# Reading the interface between a minibinder and an AA9 monooxygenase

We start with a helical minibinder of 74 residues, resting against a surface made mostly of loops. Its target is AA9 family lytic polysaccharide monooxygenase A from Thermothelomyces thermophilus. All the structures and shifts in binding here are computational predictions, not observations.

Target sequence: HYTLPRVGTGSDWQHVRRADNWQNNGFVGDVNSEQIRCFQATPAGAQDVYTVQAGSTVTYHANPSIYHPGPMQFYLARVPDGQDVKSWTGEGAVWFKVYEEQPQFGAQLTWPSNGKSSFEVPIPSCIRAGNYLLRAEHIALHVAQSQGGAQFYISCAQLQVTGGGSTEPSQKVSFPGAYKSTDPGILININYPVPTSYQNPGPAVFRC

Starting design: NARNGLSAEEVATVLEAIAAEVLEAREAGDPPAVAERLRRNFLDYVDDIDLDTYSPDDRRYILATYEELRARIQ

Folding the sequences together gives this model.
Amino acid sequence: HYTLPRVGTGSDWQHVRRADNWQNNGFVGDVNSEQIRCFQATPAGAQDVYTVQAGSTVTYHANPSIYHPGPMQFYLARVPDGQDVKSWTGEGAVWFKVYEEQPQFGAQLTWPSNGKSSFEVPIPSCIRAGNYLLRAEHIALHVAQSQGGAQFYISCAQLQVTGGGSTEPSQKVSFPGAYKSTDPGILININYPVPTSYQNPGPAVFRC
Amino acid sequence: NARNGLSAEEVATVLEAIAAEVLEAREAGDPPAVAERLRRNFLDYVDDIDLDTYSPDDRRYILATYEELRARIQ
């Protein structure tokens, strides 16, 4: 178990909304729960907003590290004009995927994220400037062979995106809503027999 | 109030499924490393579920289930 508590050179929970697992490093087990969005049963903002230019990267950090097998995925959601990034809940079909991690196939499925404590997240160059939530997600699949066994490690960073363009992503999903506990990338035995394919849950990655 | 969103019964079902896979792998004659990896997944699961968010009765049930299954898969 682990947390995803900070971005950039900031402090834990400074720019990242404090996840409910902040003291115990636990997981979300129910894809239909409110916690699947930002790991908060009751949504609450962080103190600060992290500024990043469209087209650059954000470093997202884990504590201590990602050590169960499974993909990292990242989503963005633009805060509607006139709403405060520190209080906006991210409810609704507002989330678009910006990164998904592919496994390497072999004697075991391996993901490059395993054993890592930091990840570079690309911010699309063409999206509108404004305030966003960045949803980090690690899906641990080591006990995903039974329904409810997949473990979700999640947090949401508050970003101000500068620069950019005018492209509006077309494939947006909601959390909860995007995932079913029976999705092939969520209900899966990765241990034996080792799969020769993997279908990442959620929408396709948004590309400019 | 389970923070992970799983009931005590759902937690017990996950534990039972992992333990059954350990025993099935041994029975089928799979390589010993497979059963040992599955056994480690079982042992790690309780650390990840945050028992403090369960009621005292639910904690006892989960732990009793865990200890019984752990003994069977040693």
């Amino acid at each position: 178990h682990y947390t995803l508590p900070r971005v950039g050179t900031g402090s834990d929970w400074q720019h990242v909304r404090r996840a409910d697992n902040w003291q115990n490093n636990g997981f979300v087990g129910d894809v239909n729960s409110e916690q699947i969005r930002c790991f908060q049963a009751t949504p609450a903002g962080a103190q600060d907003v992290y500024t990043v230019q469209a087209g650059s990267t954000v470093t997202y950090h884990a504590n201590p590290s990602i050590y169960h097998p499974g993909p990292m995925q990242f989503y963005l959601a633009r805060v509607p004009d006139g709403q405060d990034v520190k209080s906006w809940t991210g409810e609704g079909a507002v989330w678009f995927k910006v990164y998904e991690e592919q496994p390497q196939f072999g004697a075991q499925l391996t993901w490059p994220s395993n054993g890592k404590s930091s990840f570079e997240v690309p911010i699309p160059s063409c999206i509108r400037a404004g305030n966003y939530l960045l949803r980090a997600e690690h899906i641990a699949l080591h006990v995903a062979q039974s329904q409810g066994g997949a473990q979700f490690y999640i947090s949401c960073a508050q970003l101000q995106v500068t620069g950019g363009g005018s492209t509006e992503p077309s494939q947006k999903v909601s959390f909860p809503g995007a995932y079913k506990s029976t999705d092939p990338g969520i209900l899966i035995n990765i241990n034996y027999p080792v799969p020769t394919s993997y279908q990442n849950p959620g929408p396709a990655v948004f590309r400019c | 109030n389970a923070r992970n969103g799983l009931s005590a019964e759902e937690v017990a079902t996950v534990l039972e499924a992992i333990a059954a896979e350990v025993l099935e792998a041994r029975e089928a004659g799979d390589p010993p490393a497979v059963a040992e990896r599955l056994r480690r997944n079982f042992l790690d699961y309780v650390d990840d579920i945050d028992l403090d968010t369960y009621s005292p009765d639910d904690r006892r049930y989960i732990l009793a289930t865990y200890e019984e299954l752990r003994a069977r898969i040693q």

Let's walk along the binder. In its opening loop, Asn4 and Leu6 lie against target Phe27. On helix 1, Ile18 meets target Val143, while Glu21 hydrogen-bonds to target Gln145 and Asn189. Binder Asp30 and Val34 rest on target Tyr192. Helix 2 then runs past the target's Gln108, Asn191, His142 and Val143 toward its His1 and Phe27.

We compare each variant with the current lead, the best design so far, beginning with this one.

## R3A

The change R3A is computed to be neutral, so the starting design remains the current lead. In the binder's opening loop, Arg3 leans on target Asp20 and hydrogen-bonds to its backbone. Alanine gives up both contacts but keeps a backbone bond to target Gln35. Binder Asn4 also loses its bond to target Asp30. Apparently these links are dispensable.

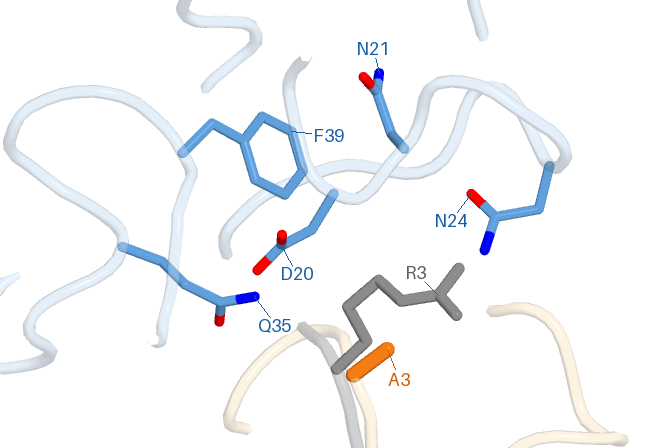
R3A near target Asp20, Asn24 and Gln35, with the old side chain gray, the new one orange and target residues blue. Dashes in these pictures mark polar contacts in a single prediction; the description keeps to bonds found in a majority of the models.

## D47L

With D47L, the modelled interface deteriorates sharply, and we keep aspartate. Binder Asp47, on helix 2, hydrogen-bonds through its backbone to target His1. With leucine, the binder has no reliable placement. Leucine has the same backbone groups, so that bond alone doesn't explain the result. Perhaps this spot needs a small polar or acidic side chain.

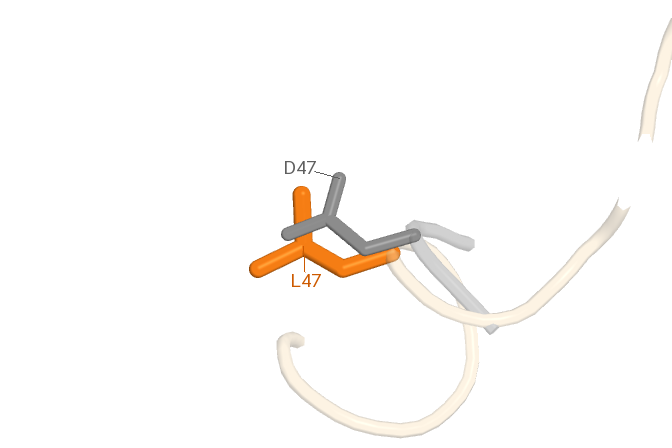
D47L, with the old binder laid onto the new pose and no target residue near enough to draw.

## I18L, E21Q and D47E

The variant combining I18L, E21Q and D47E is expected to be a weaker binder and is set aside. The original residues touch target Val143, Gln145 with Asn189, and His1, respectively, but the new pose is too uncertain to read. Each change looks conservative: a shifted branch, a neutralized acid, an extra methylene. We can't tell which does the harm.

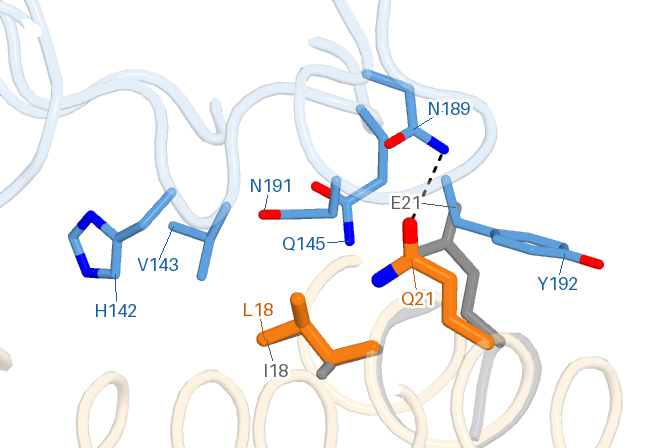
E21Q and I18L beside target Val143, Gln145 and Asn189.

## E21N

Next, E21N is computed to be favorable and gives us a new lead. On binder helix 1, glutamate bonds to target Gln145 and Asn189. The shorter, neutral asparagine keeps Asn189 and trades Gln145 for the backbone of target Tyr192. Binder Ala25 and Leu6 now reach target Tyr192 and Gly148, respectively, although binder Arg3 loses contacts. An amide can both donate and accept hydrogen bonds, and this short one may let the helix settle closer.

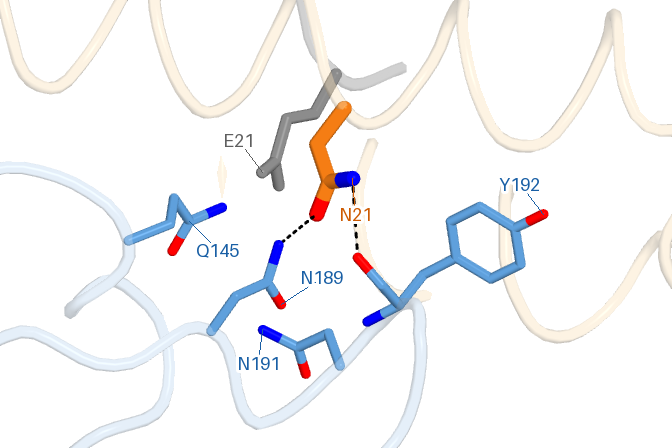
E21N among target Gln145, Asn189, Asn191 and Tyr192.

## G5R, A17N and R37D

Put G5R, A17N and R37D together, and the result is expected to be a far weaker binder. The current lead stays. In that lead, binder Gly5 grazes target Asp30, Ala17 skims target Gln145 and Ser146, and Arg37 just reaches target Gln108 and Asn191. The variant can't be placed with confidence. Losing glycine's flexibility, enlarging alanine or reversing a charge could each matter.

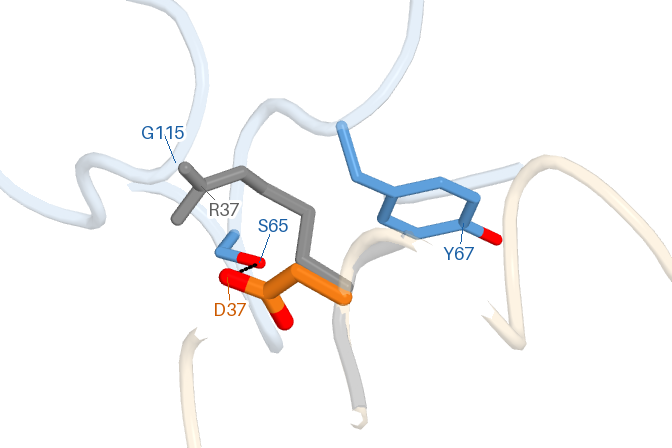
R37D, with the old binder laid onto the new pose and target Ser65, Tyr67 and Gly115 drawn.

## T13R and D30A

Under T13R and D30A, the modelled interface improves greatly, and both changes carry forward. Binder position 13, on helix 1, only brushes target Ser146 before and after. In the loop following that helix, Ala30 still rests on target Tyr192, without aspartate's hydrogen bond. Binder Val14 gains contact with target Val143, while binder Asp50 loses its bond to target Asn24.

A methyl group may suit the tyrosine ring better than a carboxylate, which is costly to shield from water. But the changes arrive together, so the credit belongs to the pair.

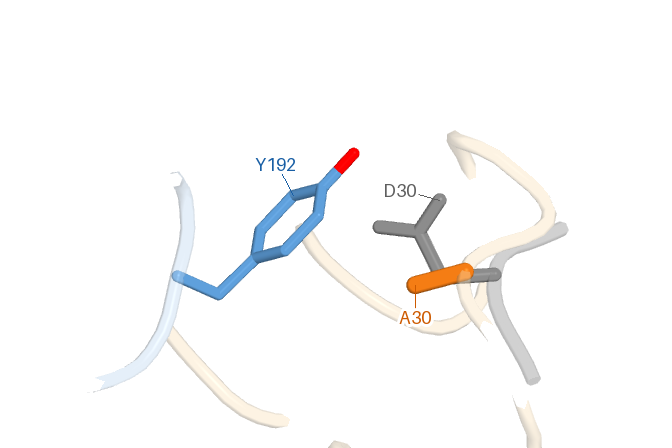
D30A next to target Tyr192.

## R13Q

R13Q leaves the modelled interface about as good as before, and the current lead retains arginine. Both side chains make only glancing contact with target Ser146, although binder Glu24 slips off target Tyr192 in the variant. We can infer that positive charge at this helix 1 position contributes little.

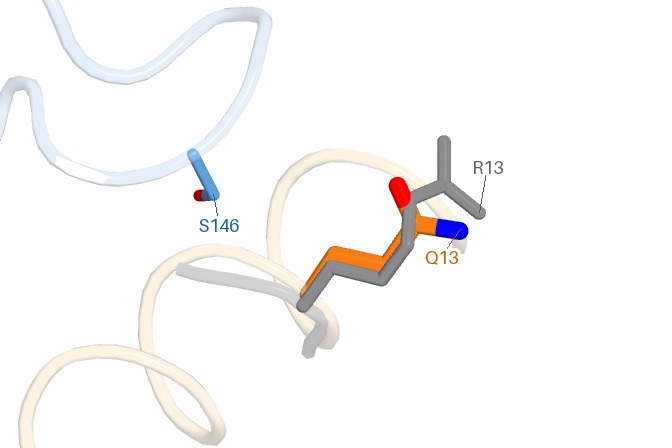
R13Q alongside target Ser146.

## V14F

V14F is computed to be strongly unfavorable, so valine stays. On binder helix 1, Val14 sits against target Val143. Phenylalanine instead spreads across target Ser146, Gln147, Gly148 and Gly149. Meanwhile, binder Asn21 loses its bonds to target Asn189 and Tyr192, and binder Leu6 leaves target Gly148. The ring probably acts as a wedge, gaining local contact while unseating the helix.

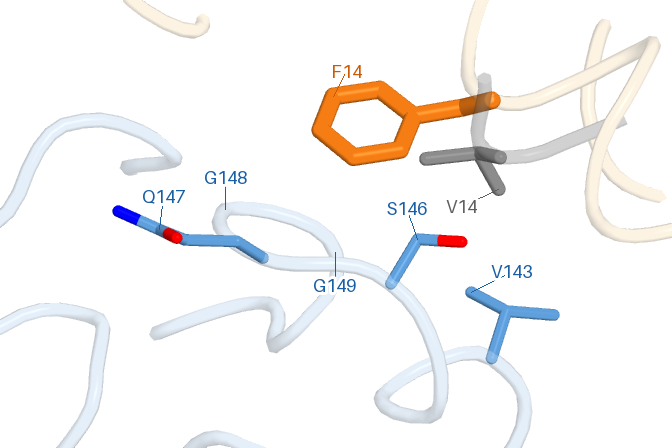
V14F with target Val143 and the stretch from Ser146 to Gly149.

## N41Y

The N41Y variant is expected to be a stronger binder and becomes the current lead. On binder helix 2, Asn41 touches target His142 and Val143 and hydrogen-bonds to the histidine's backbone. Tyrosine keeps the packing without that bond, and binder Asn21 gains a bond to target Gln145. A broad ring may cover this patch well, though the benefit could also come from adjustments elsewhere.

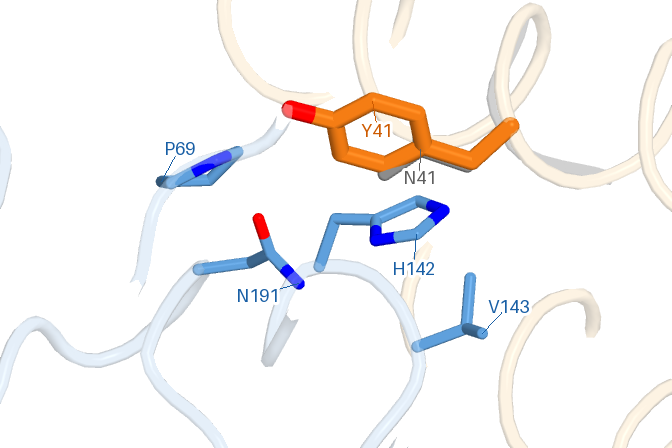
N41Y facing target Pro69, His142, Val143 and Asn191.

## L38I

For L38I, the computed effect is neutral, and the current lead is unchanged. Either isomer on binder helix 2 lies against target Asn191. Binder Tyr41 and Arg3 pick up target Asn191 and Asn24, respectively. In return, binder Asn21 loses its bond to target Gln145, and binder Asp48 its packing with target His1. These exchanges may simply cancel.

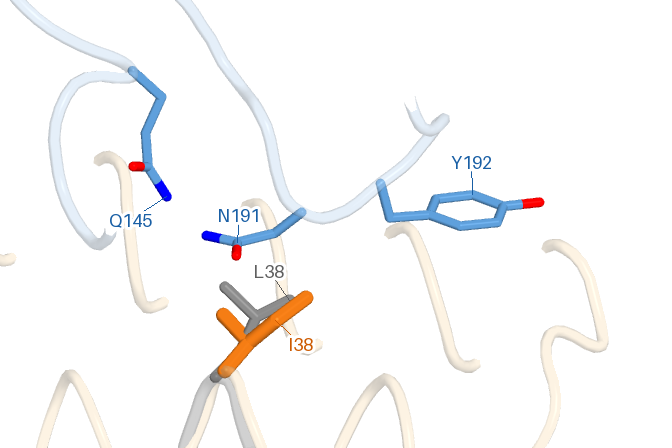
L38I near target Gln145, Asn191 and Tyr192.

## A17N

With A17N, the modelled interface deteriorates, and alanine is retained. Ala17, on binder helix 1, only skims target Gln145 and Ser146. Asparagine presses against that serine and hydrogen-bonds to it, while binder Arg3 gains a bond to the backbone of target Asp20. Added contacts don't explain a loss. Possibly the amide's new bond fails to repay the cost of taking it out of water.

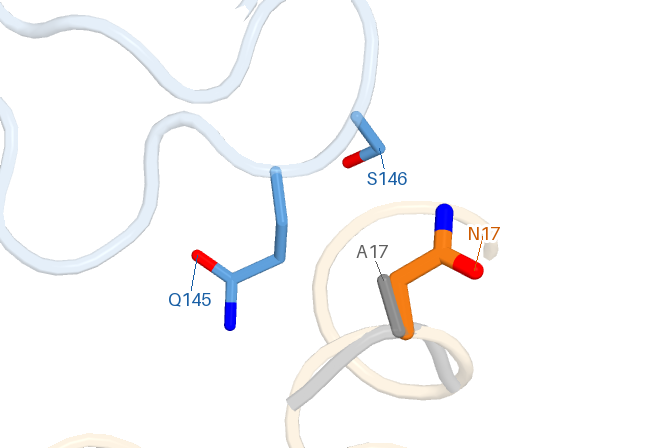
A17N opposite target Gln145 and Ser146.

## R13A

The R13A variant is expected to bind about as well as the current lead, which keeps Arg13. Alanine, like arginine, scarcely meets target Ser146. Target Gln145 gains packing from binder Ala17 and loses its bond with binder Asn21.

Now think back to T13R and D30A. Arginine, glutamine and alanine all fare alike at position 13, which points toward D30A as the source of that gain, although removing threonine could also have helped.

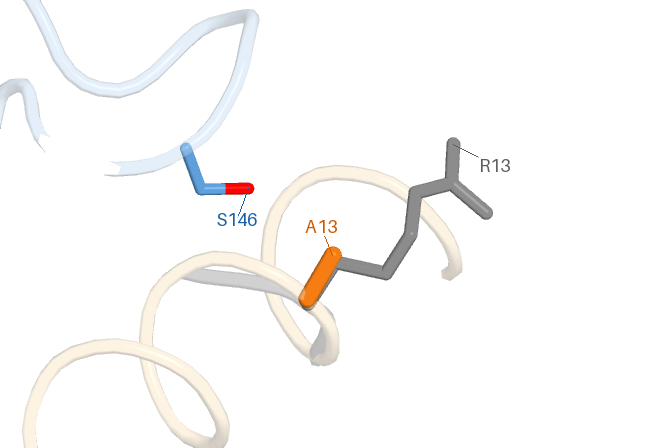
R13A beside target Ser146.

## A2G, E10T and L38I

Together, A2G, E10T and L38I are computed to be slightly favorable, and all three enter the current lead. Binder position 2, in the opening loop, has no lasting target contact either way. On helix 1, Thr10 grazes target Gln147 and Gly148, whereas glutamate has no regular partner. Binder Ile38 keeps leucine's contact with target Asn191, and Tyr41 joins it. Bonds from binder Asn21 to target Gln145 and binder Asp48 to target His1 disappear.

Since L38I alone is neutral, the small gain may involve the other changes, but the contacts offer no clear cause.

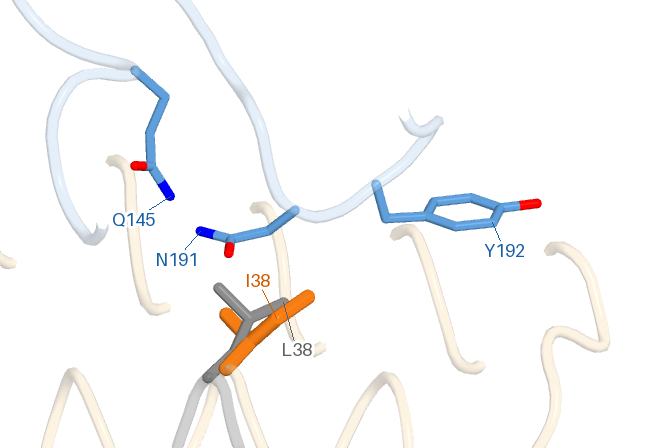
L38I with target Gln145, Asn191 and Tyr192 around it.

## R3Y and Y41D

After R3Y and Y41D, the modelled interface holds roughly level, and neither change is adopted. Binder position 3 remains marginal, with tyrosine just brushing target Gln35. Binder Asp41 still meets target His142 and Val143 but no longer Asn191, and binder Val14 leaves target Val143. Bonds form from binder Asn21 to target Gln145 and from binder Asp47 to target His1, which may compensate. So a ring at position 41 isn't indispensable, at least alongside Tyr3.

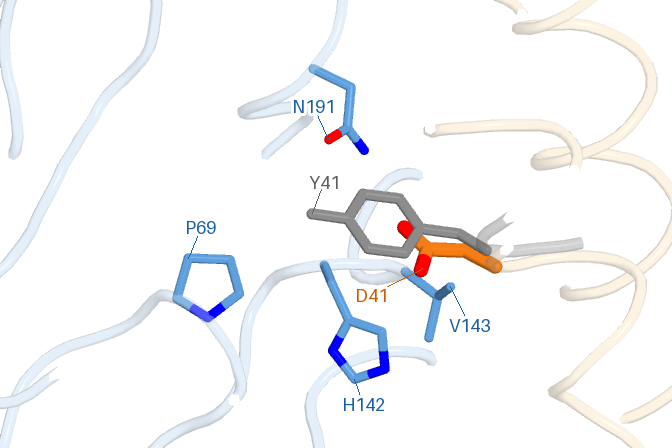
Y41D amid target Pro69, His142, Val143 and Asn191.

## G2A, A17D and E24A

Combining G2A, A17D and E24A is computed to be unfavorable, so the current lead stands. Binder position 2 still has no steady partner. On helix 1, Asp17 adds a hydrogen bond to target Ser146, where alanine simply packs, and Ala24 largely gives up glutamate's contact with target Tyr192. Binder Val14 shifts from target Val143 and Gly149 to Ser146, and binder Arg37 loses its bond to target Gln108. This echoes A17N, but thinner cover on the tyrosine is also a plausible cause.

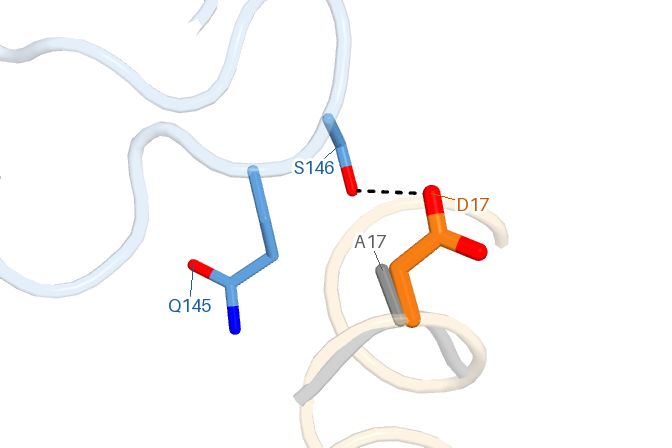
A17D close to target Gln145 and Ser146.

## I73A

I73A is expected to make little difference to binding, and isoleucine stays. This position is on binder helix 3, where neither side chain steadily touches the target. Binder Val14, Arg37 and Ile49 lose interactions with target Val143, Gln108 and Phe27, respectively. Notice that individual contacts can vanish without moving the overall prediction.

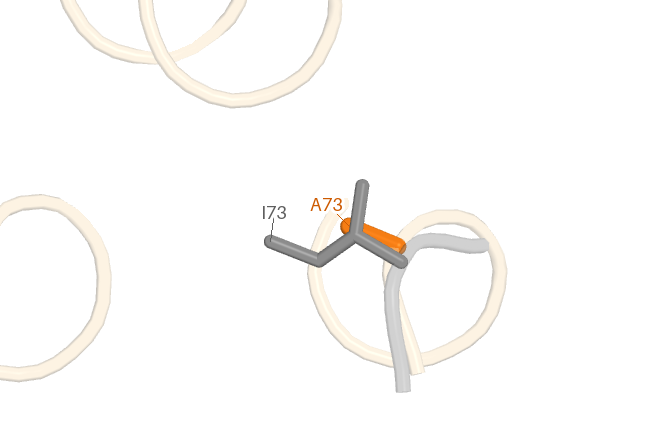
I73A, with no target residue close enough to be shown.

## N21Y and R37H

With N21Y and R37H, the modelled interface deteriorates severely, and we keep neither. Binder Tyr21 lies across target Asn189, Asn191 and Tyr192, preserving the bond to the Tyr192 backbone but losing the one to Asn189. Binder Glu24 and Ala25 come off that target tyrosine. On helix 2, His37 loses arginine's hold on target Gln108. New bonds to target His1 and Asp30 don't make up the difference. Excess bulk at position 21, insufficient reach at 37, or both could be responsible.

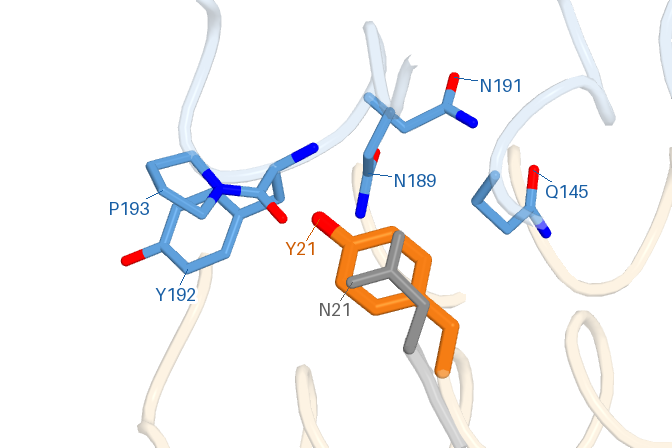
N21Y near target Asn189, Asn191, Tyr192 and Pro193.

## What this target wants from a binder

The best design overall carries A2G, E10T, T13R, E21N, D30A, L38I and N41Y. It is expected to be a far stronger binder than the starting design, and its interface is predicted with confidence.

Final design: NGRNGLSAETVARVLEAIAANVLEAREAGAPPAVAERIRRYFLDYVDDIDLDTYSPDDRRYILATYEELRARIQ

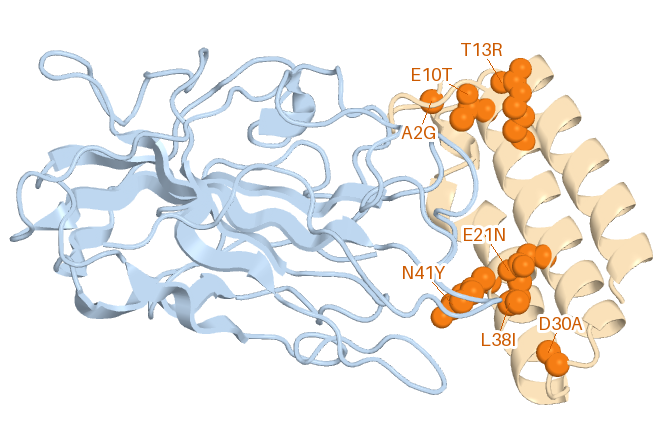
The whole final complex, with the target pale blue, the binder pale orange and side chains that differ from the start as orange spheres.

So what do we take away? The predictions favor compact side chains along binder helix 1: valine at 14 against target Val143, alanine at 17 against target Ser146, and asparagine at 21 bonding to target Asn189 and the Tyr192 backbone. They also favor a mostly nonpolar cradle for that tyrosine, made from binder Ala25, Ala28, Ala30 and Val34, with Glu24 alongside.

On helix 2, tyrosine is preferred to asparagine at 41, covering target His142 and Val143, though aspartate is tolerated together with R3Y. Leucine or isoleucine serves at 38, against target Asn191. Binder Asp47 looks worth keeping, as does Arg37, whose replacements appear only in combinations. Binder Ile18 and Tyr45 add cover on target Val143, and binder Asn4, Leu6 and Ile49 surround target Phe27, although none is varied alone. Binder positions 3, 13 and 73 appear forgiving.

Finally, the predictions argue against a bulky ring at binder position 14, a larger polar residue at 17, leucine at 47 and, less certainly, bulk at 21. Across these target loops, they appear to favor a close fit over an extra hydrogen bond.